Editing a minibinder against ribosomal protein uS3

The target is small ribosomal subunit protein uS3 from Rickettsia bellii.

Target sequence: MGQKVCAHGFRVGPTLIKGWDSVFYAEKQYKTLFIQDLKIRELVNKSFTQAQVSRILIERPSNKSIIININAKKPNIIIGKNGSEIDKLKKAIEKMTSLSEVYINIHEVRKFNIDAAIVAQTIASQLEKRVSFRKAMKTAIQASFKQGGQGIRVSCSGRLGGAEIARTEWYIEGRMPLHTLRADIDYSTAEAITTYGVIGVKVWIYKGEYTENKRYN

Starting binder: MKIKAKVFKNDEGELVIFLENEDGHFILFNMPELRPDMSDEEIKEIVREEMEFLKDPFGADEYELDIEIL

This is the structural model for those sequences.
Amino acid sequence: MGQKVCAHGFRVGPTLIKGWDSVFYAEKQYKTLFIQDLKIRELVNKSFTQAQVSRILIERPSNKSIIININAKKPNIIIGKNGSEIDKLKKAIEKMTSLSEVYINIHEVRKFNIDAAIVAQTIASQLEKRVSFRKAMKTAIQASFKQGGQGIRVSCSGRLGGAEIARTEWYIEGRMPLHTLRADIDYSTAEAITTYGVIGVKVWIYKGEYTENKRYN
Amino acid sequence: MKIKAKVFKNDEGELVIFLENEDGHFILFNMPELRPDMSDEEIKEIVREEMEFLKDPFGADEYELDIEIL
């Protein structure tokens, strides 16, 4: 046990394989796939900001196939005219991964006012368009409640309203159990880039027992 | 619908507004514009303006508002 811990990446590595060379090979493979997943997520989020992407689920059913499931408010933007945009995305991922089987599934998020990622992005977009941060937060809270939200917390941090001093303003509706890990909470963030700097937006949506506890994939 | 609004200072020193309907659903938020030196009527007017902005805070068509400053 001469080299117990060389780096943090070693502790998050794959299942131990027999022999030192096998351990490094398995760890290297994990790092490569992790970096690919990050690059895929970055590509999708940068390419389709206007689609308001909620979730990207990446599955690798075999060593030569990848499935990318994209949940978005506006899936037509990701598909493009006659499938032009989704074809570009597929080719970019094929080039990035060198995989022969790349599948992309696009899903519409119909209840987008109770999707934390979409709500956070909506608030951030409104702040960039100089909508009052209070109006943006309260509108999101009301829209969540009307779509059957069980509880929501919204927080904006930064130079709110162009103020010289940064501050945090927040709203909570319903129940928001900050200290329980048993609650099904949809959490996401977004950034609004304003002329006065960045405003951080945080959204927590409680998916408790009132809405049937479903795991989002 | 009956809505009770309570205005109070939380443990972190923020002035907050708590809205509750008769079914026990609530909305809670901080409001930095509220100052401790404001009169009760000034605070109540600010609360009424926020309720007008919310328009339909719990999905009610009409509501009766009772404001209590703690």
């Amino acid at each position: 046990m001469g080299q117990k811990v060389c780096a943090h990446g070693f502790r998050v590595g794959p299942t131990l394989i027999k022999g030192w060379d096998s351990v490094f090979y398995a760890e290297k493979q994990y790092k490569t796939l992790f970096i690919q997943d990050l690059k895929i997520r970055e590509l999708v989020n940068k390419s389709f900001t206007q689609a308001q992407v909620s979730r990207i689920l990446i599955e690798r059913p075999s060593n030569k196939s990848i499935i990318i499931n994209i949940n978005a408010k506006k899936p037509n933007i990701i598909i493009g005219k006659n499938g032009s945009e989704i074809d570009k995305l597929k080719k970019a991922i094929e080039k990035m991964t060198s995989l022969s089987e790349v599948y992309i599934n696009i899903h519409e998020v119909r209840k987008f006012n109770i999707d934390a990622a979409i709500v956070a992005q909506t608030i951030a977009s409104q702040l960039e368009k100089r909508v009052s941060f209070r109006k943006a937060m309260k509108t999101a809270i009301q829209a969540s409640f009307k779509q059957g939200g069980q509880g929501i917390r919204v927080s904006c941090s930064g130079r709110l309203g162009g103020a010289e001093i940064a501050r945090t303003e927040w709203y909570i509706e319903g129940r928001m159990p900050l200290h329980t890990l048993r609650a099904d909470i949809d959490y996401s963030t977004a950034e609004a880039i304003t002329t006065y700097g960045v405003i951080g937006v945080k959204v927590w949506i409680y998916k408790g027992e009132y809405t049937e506890n479903k795991r989002y994939n | 619908m009956k809505i009770k609004a309570k205005v109070f200072k939380n443990d972190e020193g923020e002035l907050v507004i708590f809205l509750e309907n008769e079914d026990g659903h609530f909305i809670l938020f901080n409001m930095p514009e509220l100052r401790p030196d404001m009169s009760d009527e000034e605070i109540k007017e600010i609360v009424r303006e926020e309720m007008e902005f919310l328009k339909d805070p719990f999905g009610a068509d009409e509501y009766e508002l009772d404001i209590e400053i703690l």

Every structure and binding outcome here comes from computation, and none has been measured.

1. The binder receives M31S and E33D. What happens to binding? Result: Predicted binding rises greatly, and both edits are carried forward. The starting binder cannot be placed reliably on the target, whereas this one can. Yet neither Ser31 nor Asp33, both in a binder loop, holds a lasting contact with the target, so the contacts do not explain the gain.

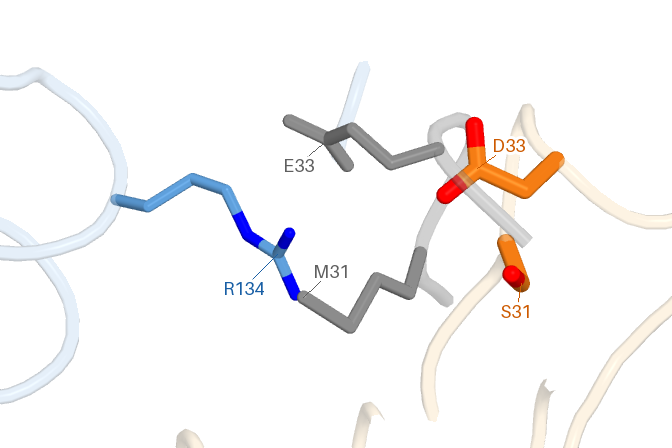
Binder edits M31S and E33D with target Arg134, showing old side chains in gray, new ones in orange and target residues in blue. Here and below, any dashes link polar atoms that lie close in one sampled model; a bond that most other predictions lack is treated as absent in the text.

2. Give me a call on L54W and P57N: keep, cut, or indifferent? Result: Keep; predicted binding improves slightly. In the binder's helix, Leu54 offers a backbone hydrogen bond to target Lys138, while Trp54 lies against Lys138, Ile141 and Tyr171. Asn57, replacing an unengaged proline, touches target Lys138 and Gln142 and hydrogen-bonds to Gln142 and Glu173. A broader side chain and the removal of a helix-straining proline could both help.

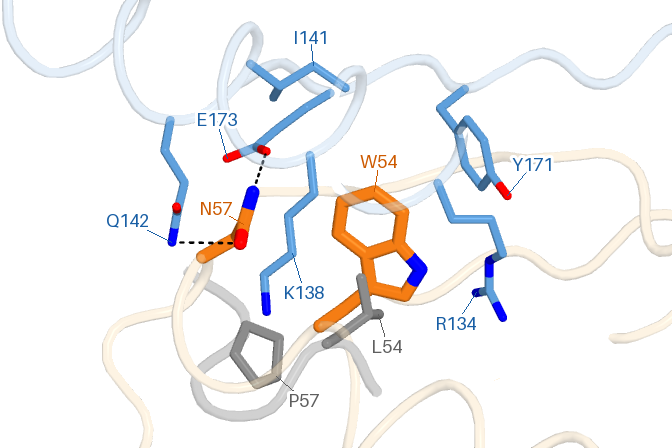
L54W and P57N with target Lys138, Ile141, Gln142, Tyr171 and Glu173.

3. Suppose F26L, F29R and E50W are present. Is this a poorer binder? Result: Yes, it is predicted to be poorer, and the edits are dropped. On the binder's third strand, Leu26 keeps the backbone bond to target Gly174 but loses phenylalanine's contacts with Ile172, Met176 and Leu178. Arg29 still touches target Tyr171 and pairs with Glu169, but sits near the like-charged Arg134. In the helix, Trp50 trades a salt bridge to target Arg134 for contact with Tyr171. Any of these could contribute.

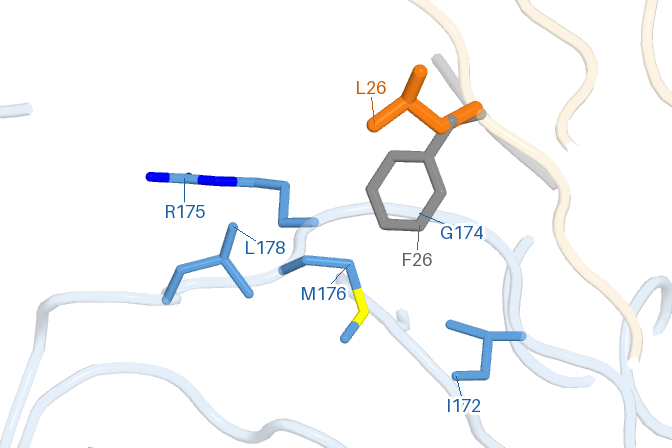
F26L with target Ile172, Gly174, Met176 and Leu178.

4. How does binding respond to F18R, L19I and L70V? Result: Predicted binding increases slightly, and all three edits join the best design so far. On the binder's second strand, Phe18 grazes target Leu178 and its arginine replacement grazes Met176, while positions 19 and 70 remain unengaged. The benefit may be indirect: binder Gly24 gains a backbone bond to target Met176, Asp33 pairs with target Arg134, and Glu50 moves its salt bridge from that arginine to target Lys138.

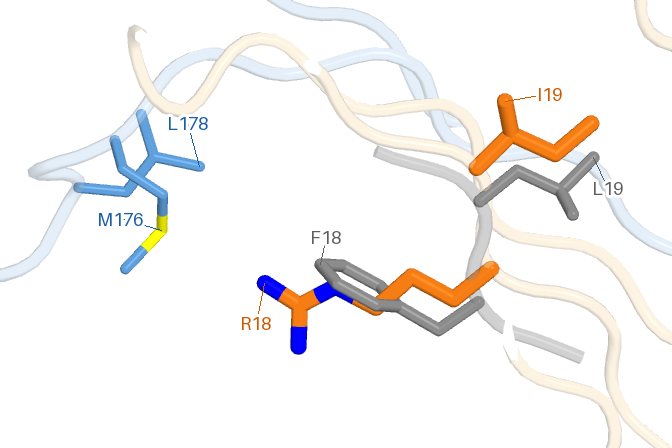
F18R and L19I with target Met176 and Leu178.

5. What is your call on L28R and W54F: keep, cut, or indifferent? Result: Cut; modelled binding worsens. Leu28, on the binder's third strand, rests against target Trp170 and Ile172. Arginine retains Trp170 and the backbone bond to Ile172 but no longer nestles against that isoleucine. The smaller Phe54 loses target Gln142. A charge may suit the nonpolar patch beside position 28 poorly, though this step does not separate the edits.

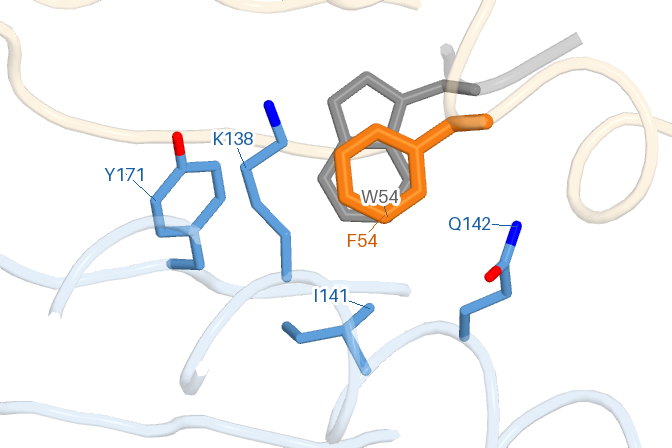
W54F with target Lys138, Ile141, Gln142 and Tyr171.

6. Suppose the binder carries E14T and W54F. Does it bind less well? Result: No, it is predicted to bind about as well, and the best design so far stands. Thr14, on the second strand, gives up only a faint contact with target Trp170. Phe54 again loses target Gln142 but holds Lys138, Ile141 and Tyr171. Phenylalanine therefore seems tolerable, although new hydrogen bonds from binder Asn30 and Ser31 may be compensating.

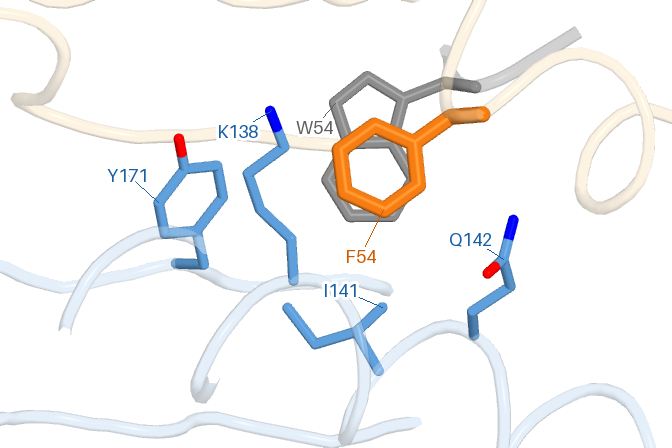
W54F beside target Lys138, Ile141, Gln142 and Tyr171.

7. Now come E14W, V16P and N57Y. What happens to binding? Result: Predicted binding falls sharply, and the edits are discarded. Trp14 leans on target Trp170, but Pro16 loses valine's contact with that ring. Tyr57 retains target Phe145 and Glu173 and adds Ile141 and Gln142. The whole binder shifts, and its Gly24 and His25 lose contacts. Proline, which lacks a backbone NH, may disturb the second strand, or the larger rings may force the move.

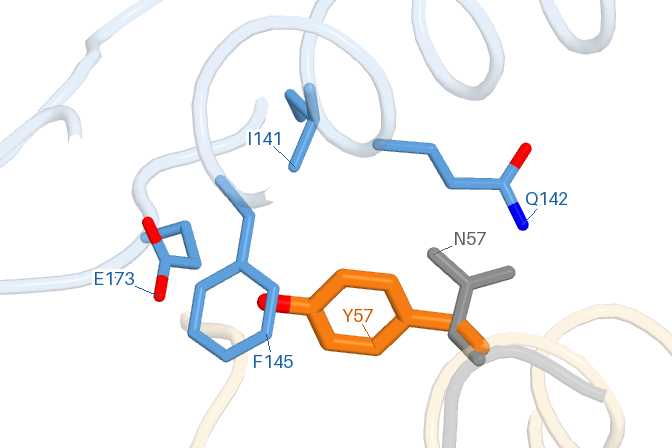
N57Y with target Ile141, Gln142, Phe145 and Glu173, the old binder laid onto the new pose.

8. Keep, cut, or indifferent for W54Y and D56S? Result: Cut; computed binding is far worse. Of tryptophan's partners on the target, Tyr54 retains only Tyr171, losing Lys138, Ile141 and Gln142. Nearby in the binder's helix, Ser56 exchanges a glancing contact with target Phe145 for hydrogen bonds to Lys138 and Gln142. Since phenylalanine holds most of the contacts at 54, tyrosine's hydroxyl may fit badly, but D56S could share the blame.

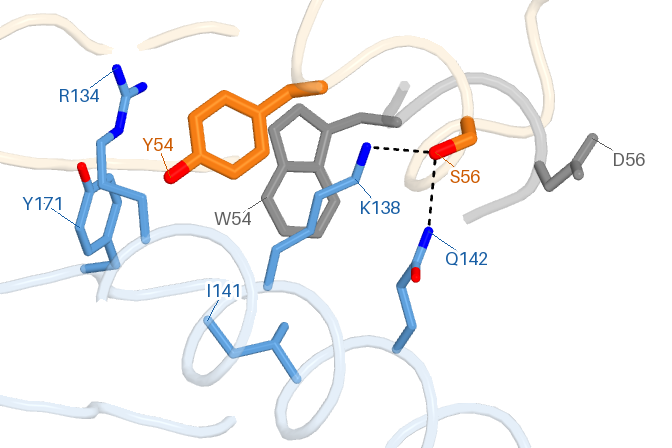
W54Y and D56S with target Lys138, Ile141, Gln142 and Tyr171.

9. Imagine F53Q and N57V in place. Is the binder poorer? Result: No, it is expected to be about as good, and neither edit is adopted. In the binder's helix, Phe53 lies along target Lys138 and Gln142, whereas Gln53 hydrogen-bonds to the lysine. Val57 loses the hydrogen bond to target Glu173, keeps Phe145 and adds Gln142. This part of the target appears to accept either polar or nonpolar partners.

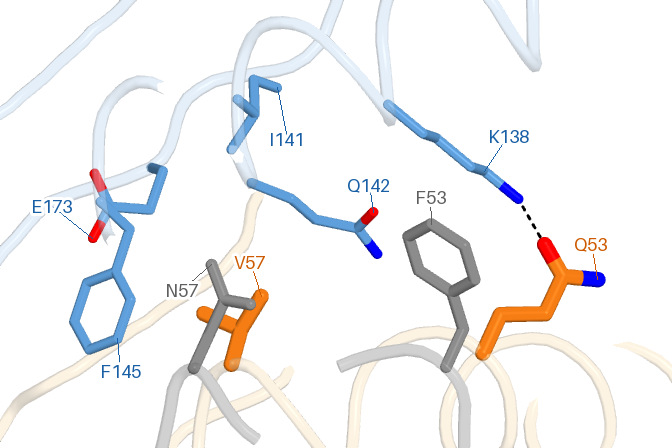
F53Q and N57V with target Lys138, Gln142, Phe145 and Glu173.

10. What do N10F and L28F do to binding? Result: Predicted binding decreases, so both are left behind. On the binder's first strand, Phe10 loses asparagine's light touch on target Trp170. Phe28 preserves leucine's contacts with target Trp170 and Ile172, but the backbone bond between binder Gly24 and target Met176 disappears. Extra bulk may nudge the strand, though the contacts give no clear cause.

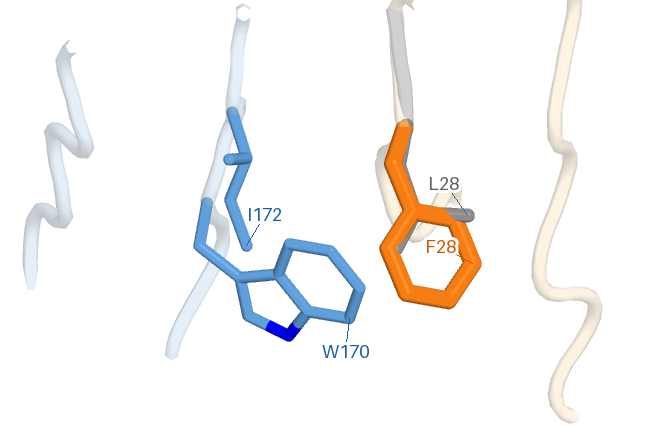
L28F with target Trp170 and Ile172.

11. Give me a call on E14I and L28S: keep, cut, or indifferent? Result: Indifferent; modelled binding is flat, and the best design so far is unchanged. Ile14 loses a marginal contact with target Trp170. Ser28 gives up leucine's packing against target Trp170 and Ile172 while preserving the backbone bond to Ile172. Binder Gly24 also lets go of target Met176, so neither that bond nor the leucine's packing seems indispensable.

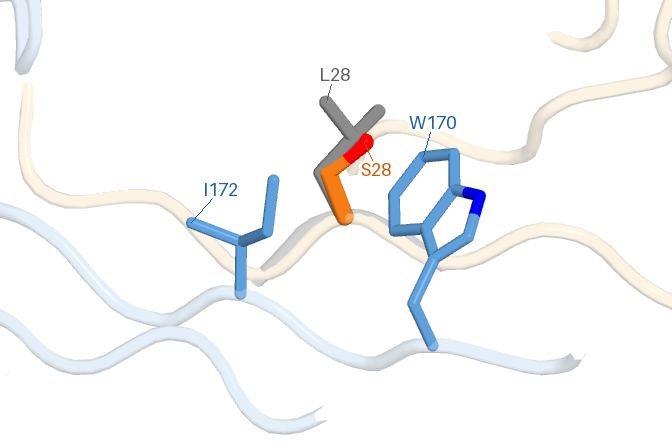
L28S with target Trp170 and Ile172.

12. Suppose L28I and N30F are present. Does binding suffer? Result: Yes, it is predicted to be far poorer, and the pair is dropped. Ile28 keeps its backbone bond to target Ile172 but stops packing there. Further along the binder strand, Asn30 hydrogen-bonds to the backbone of target Thr168 and Trp170; Phe30 has packing and a backbone bond with Trp170 alone. Losing the polar side chain may matter, as may isoleucine's branching close to the backbone.

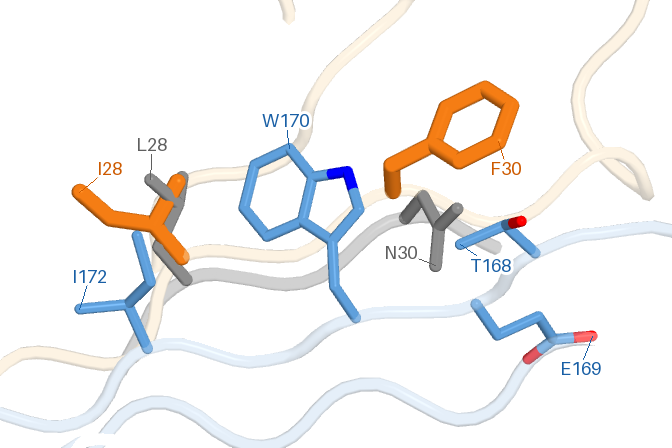
L28I and N30F with target Thr168, Trp170 and Ile172.

13. The edits are W54L and N57P. What happens to binding? Result: Predicted binding drops steeply, and neither is retained. Before the edits, Trp54 spans the target's helix and Tyr171, while Asn57 meets target Phe145 and Glu173. Afterwards the binder has no reliable placement at all. This reverses step 2 and supports the value of that pair, without showing which position matters more.

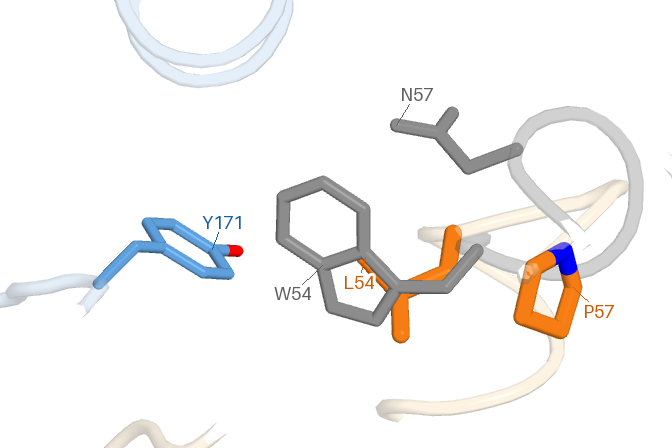
W54L and N57P with target Tyr171, the old binder laid onto the new pose.

14. Your verdict on N10I and N30M: keep, cut, or indifferent? Result: Cut; computed binding worsens. Ile10 brushes target Trp170 just as asparagine does. Met30 touches that tryptophan and bonds to it through the backbone, but lacks asparagine's link to target Thr168. As in step 12, a nonpolar residue at binder position 30 accompanies a decline, which suggests that the amide is useful, though it is never changed alone.

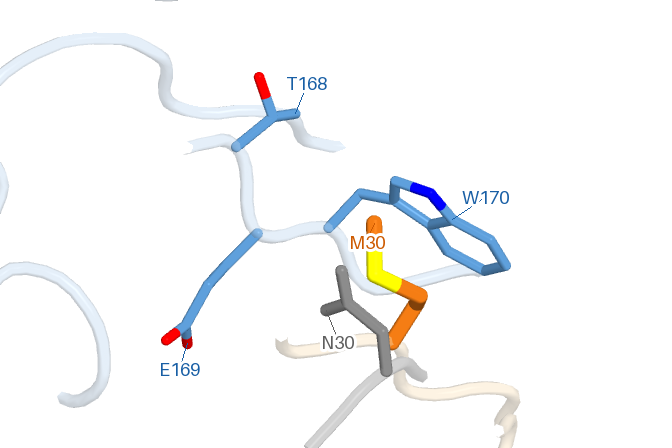
N30M with target Thr168, Glu169 and Trp170.

15. Picture the binder with D33E, N57A and F58L. Is it poorer? Result: No, predicted binding is about the same, and the edits are not taken up. In the binder's loop, Glu33 loses the salt bridge to target Arg134 and approaches the like-charged Glu169. Ala57 loses target Glu173 and only skims Phe145, while binder position 58 stays unengaged. New hydrogen bonds, from binder Glu14 and Asn30 to target Trp170 and from binder Ser31 to target Arg134, may offset these losses.

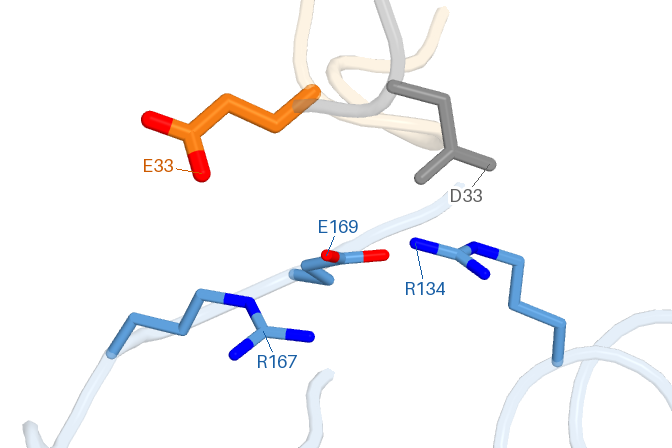
D33E with target Arg134, Arg167 and Glu169.

16. Where does binding go with L28I and F29I? Result: Predicted binding decreases greatly, and both edits are set aside. Ile28 again stops packing against target Ile172, while Ile29, like the phenylalanine it replaces, touches target Tyr171. Binder Gly24, His25 and Phe26 lose contacts with target Met176, Arg175 and Ile172, respectively. Since serine is tolerated at 28, lost packing there is an unlikely explanation by itself; adjacent branched side chains may instead alter how the strand sits.

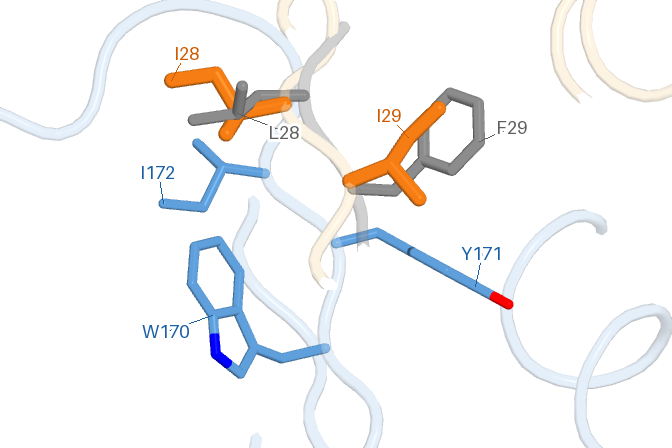
L28I and F29I with target Trp170, Tyr171 and Ile172.

The best design overall comes from step 4. It carries F18R, L19I, M31S, E33D, L54W, P57N and L70V, has a confidently modelled interface, and is predicted to bind far better than the start.

Final binder: MKIKAKVFKNDEGELVIRIENEDGHFILFNSPDLRPDMSDEEIKEIVREEMEFWKDNFGADEYELDIEIV

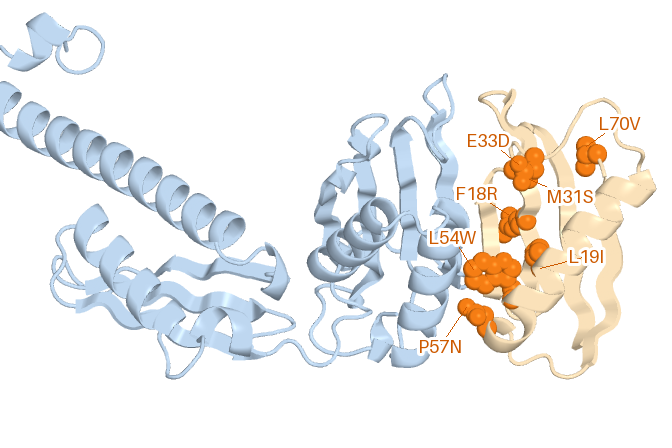
The final complex, with the target in pale blue, the binder in pale orange and side chains that differ from the start as orange spheres.

What, then, does this target want? The predictions favor a binder strand paired with the target's strand, with backbone bonds from binder Gly24, Phe26 and Leu28 to target Met176, Gly174 and Ile172. Along it they favor His25 beside target Glu173, aromatic rings at 26 and 29, leucine at 28 (though serine is tolerated), and a polar Asn30 reaching the backbone of target Thr168 and Trp170. Binder Val16 adds nonpolar contact with that tryptophan.

On the binder's helix, the predictions favor tryptophan at 54, or possibly phenylalanine, against target Lys138, Ile141 and Tyr171. The binder's acidic Asp33 and Glu50 complement target Arg134 and Lys138, although the Asp33 bridge appears dispensable. Binder position 53 also accepts glutamine, and 57 accepts asparagine, valine or alanine.

The warnings all come from combined edits, so each is tentative. The predictions disfavor binders with proline at 16, leucine at 26, arginine, phenylalanine or isoleucine at 28, loss of the ring at 29, large nonpolar residues at 30 or 50, leucine or tyrosine at 54, and proline or tyrosine at 57.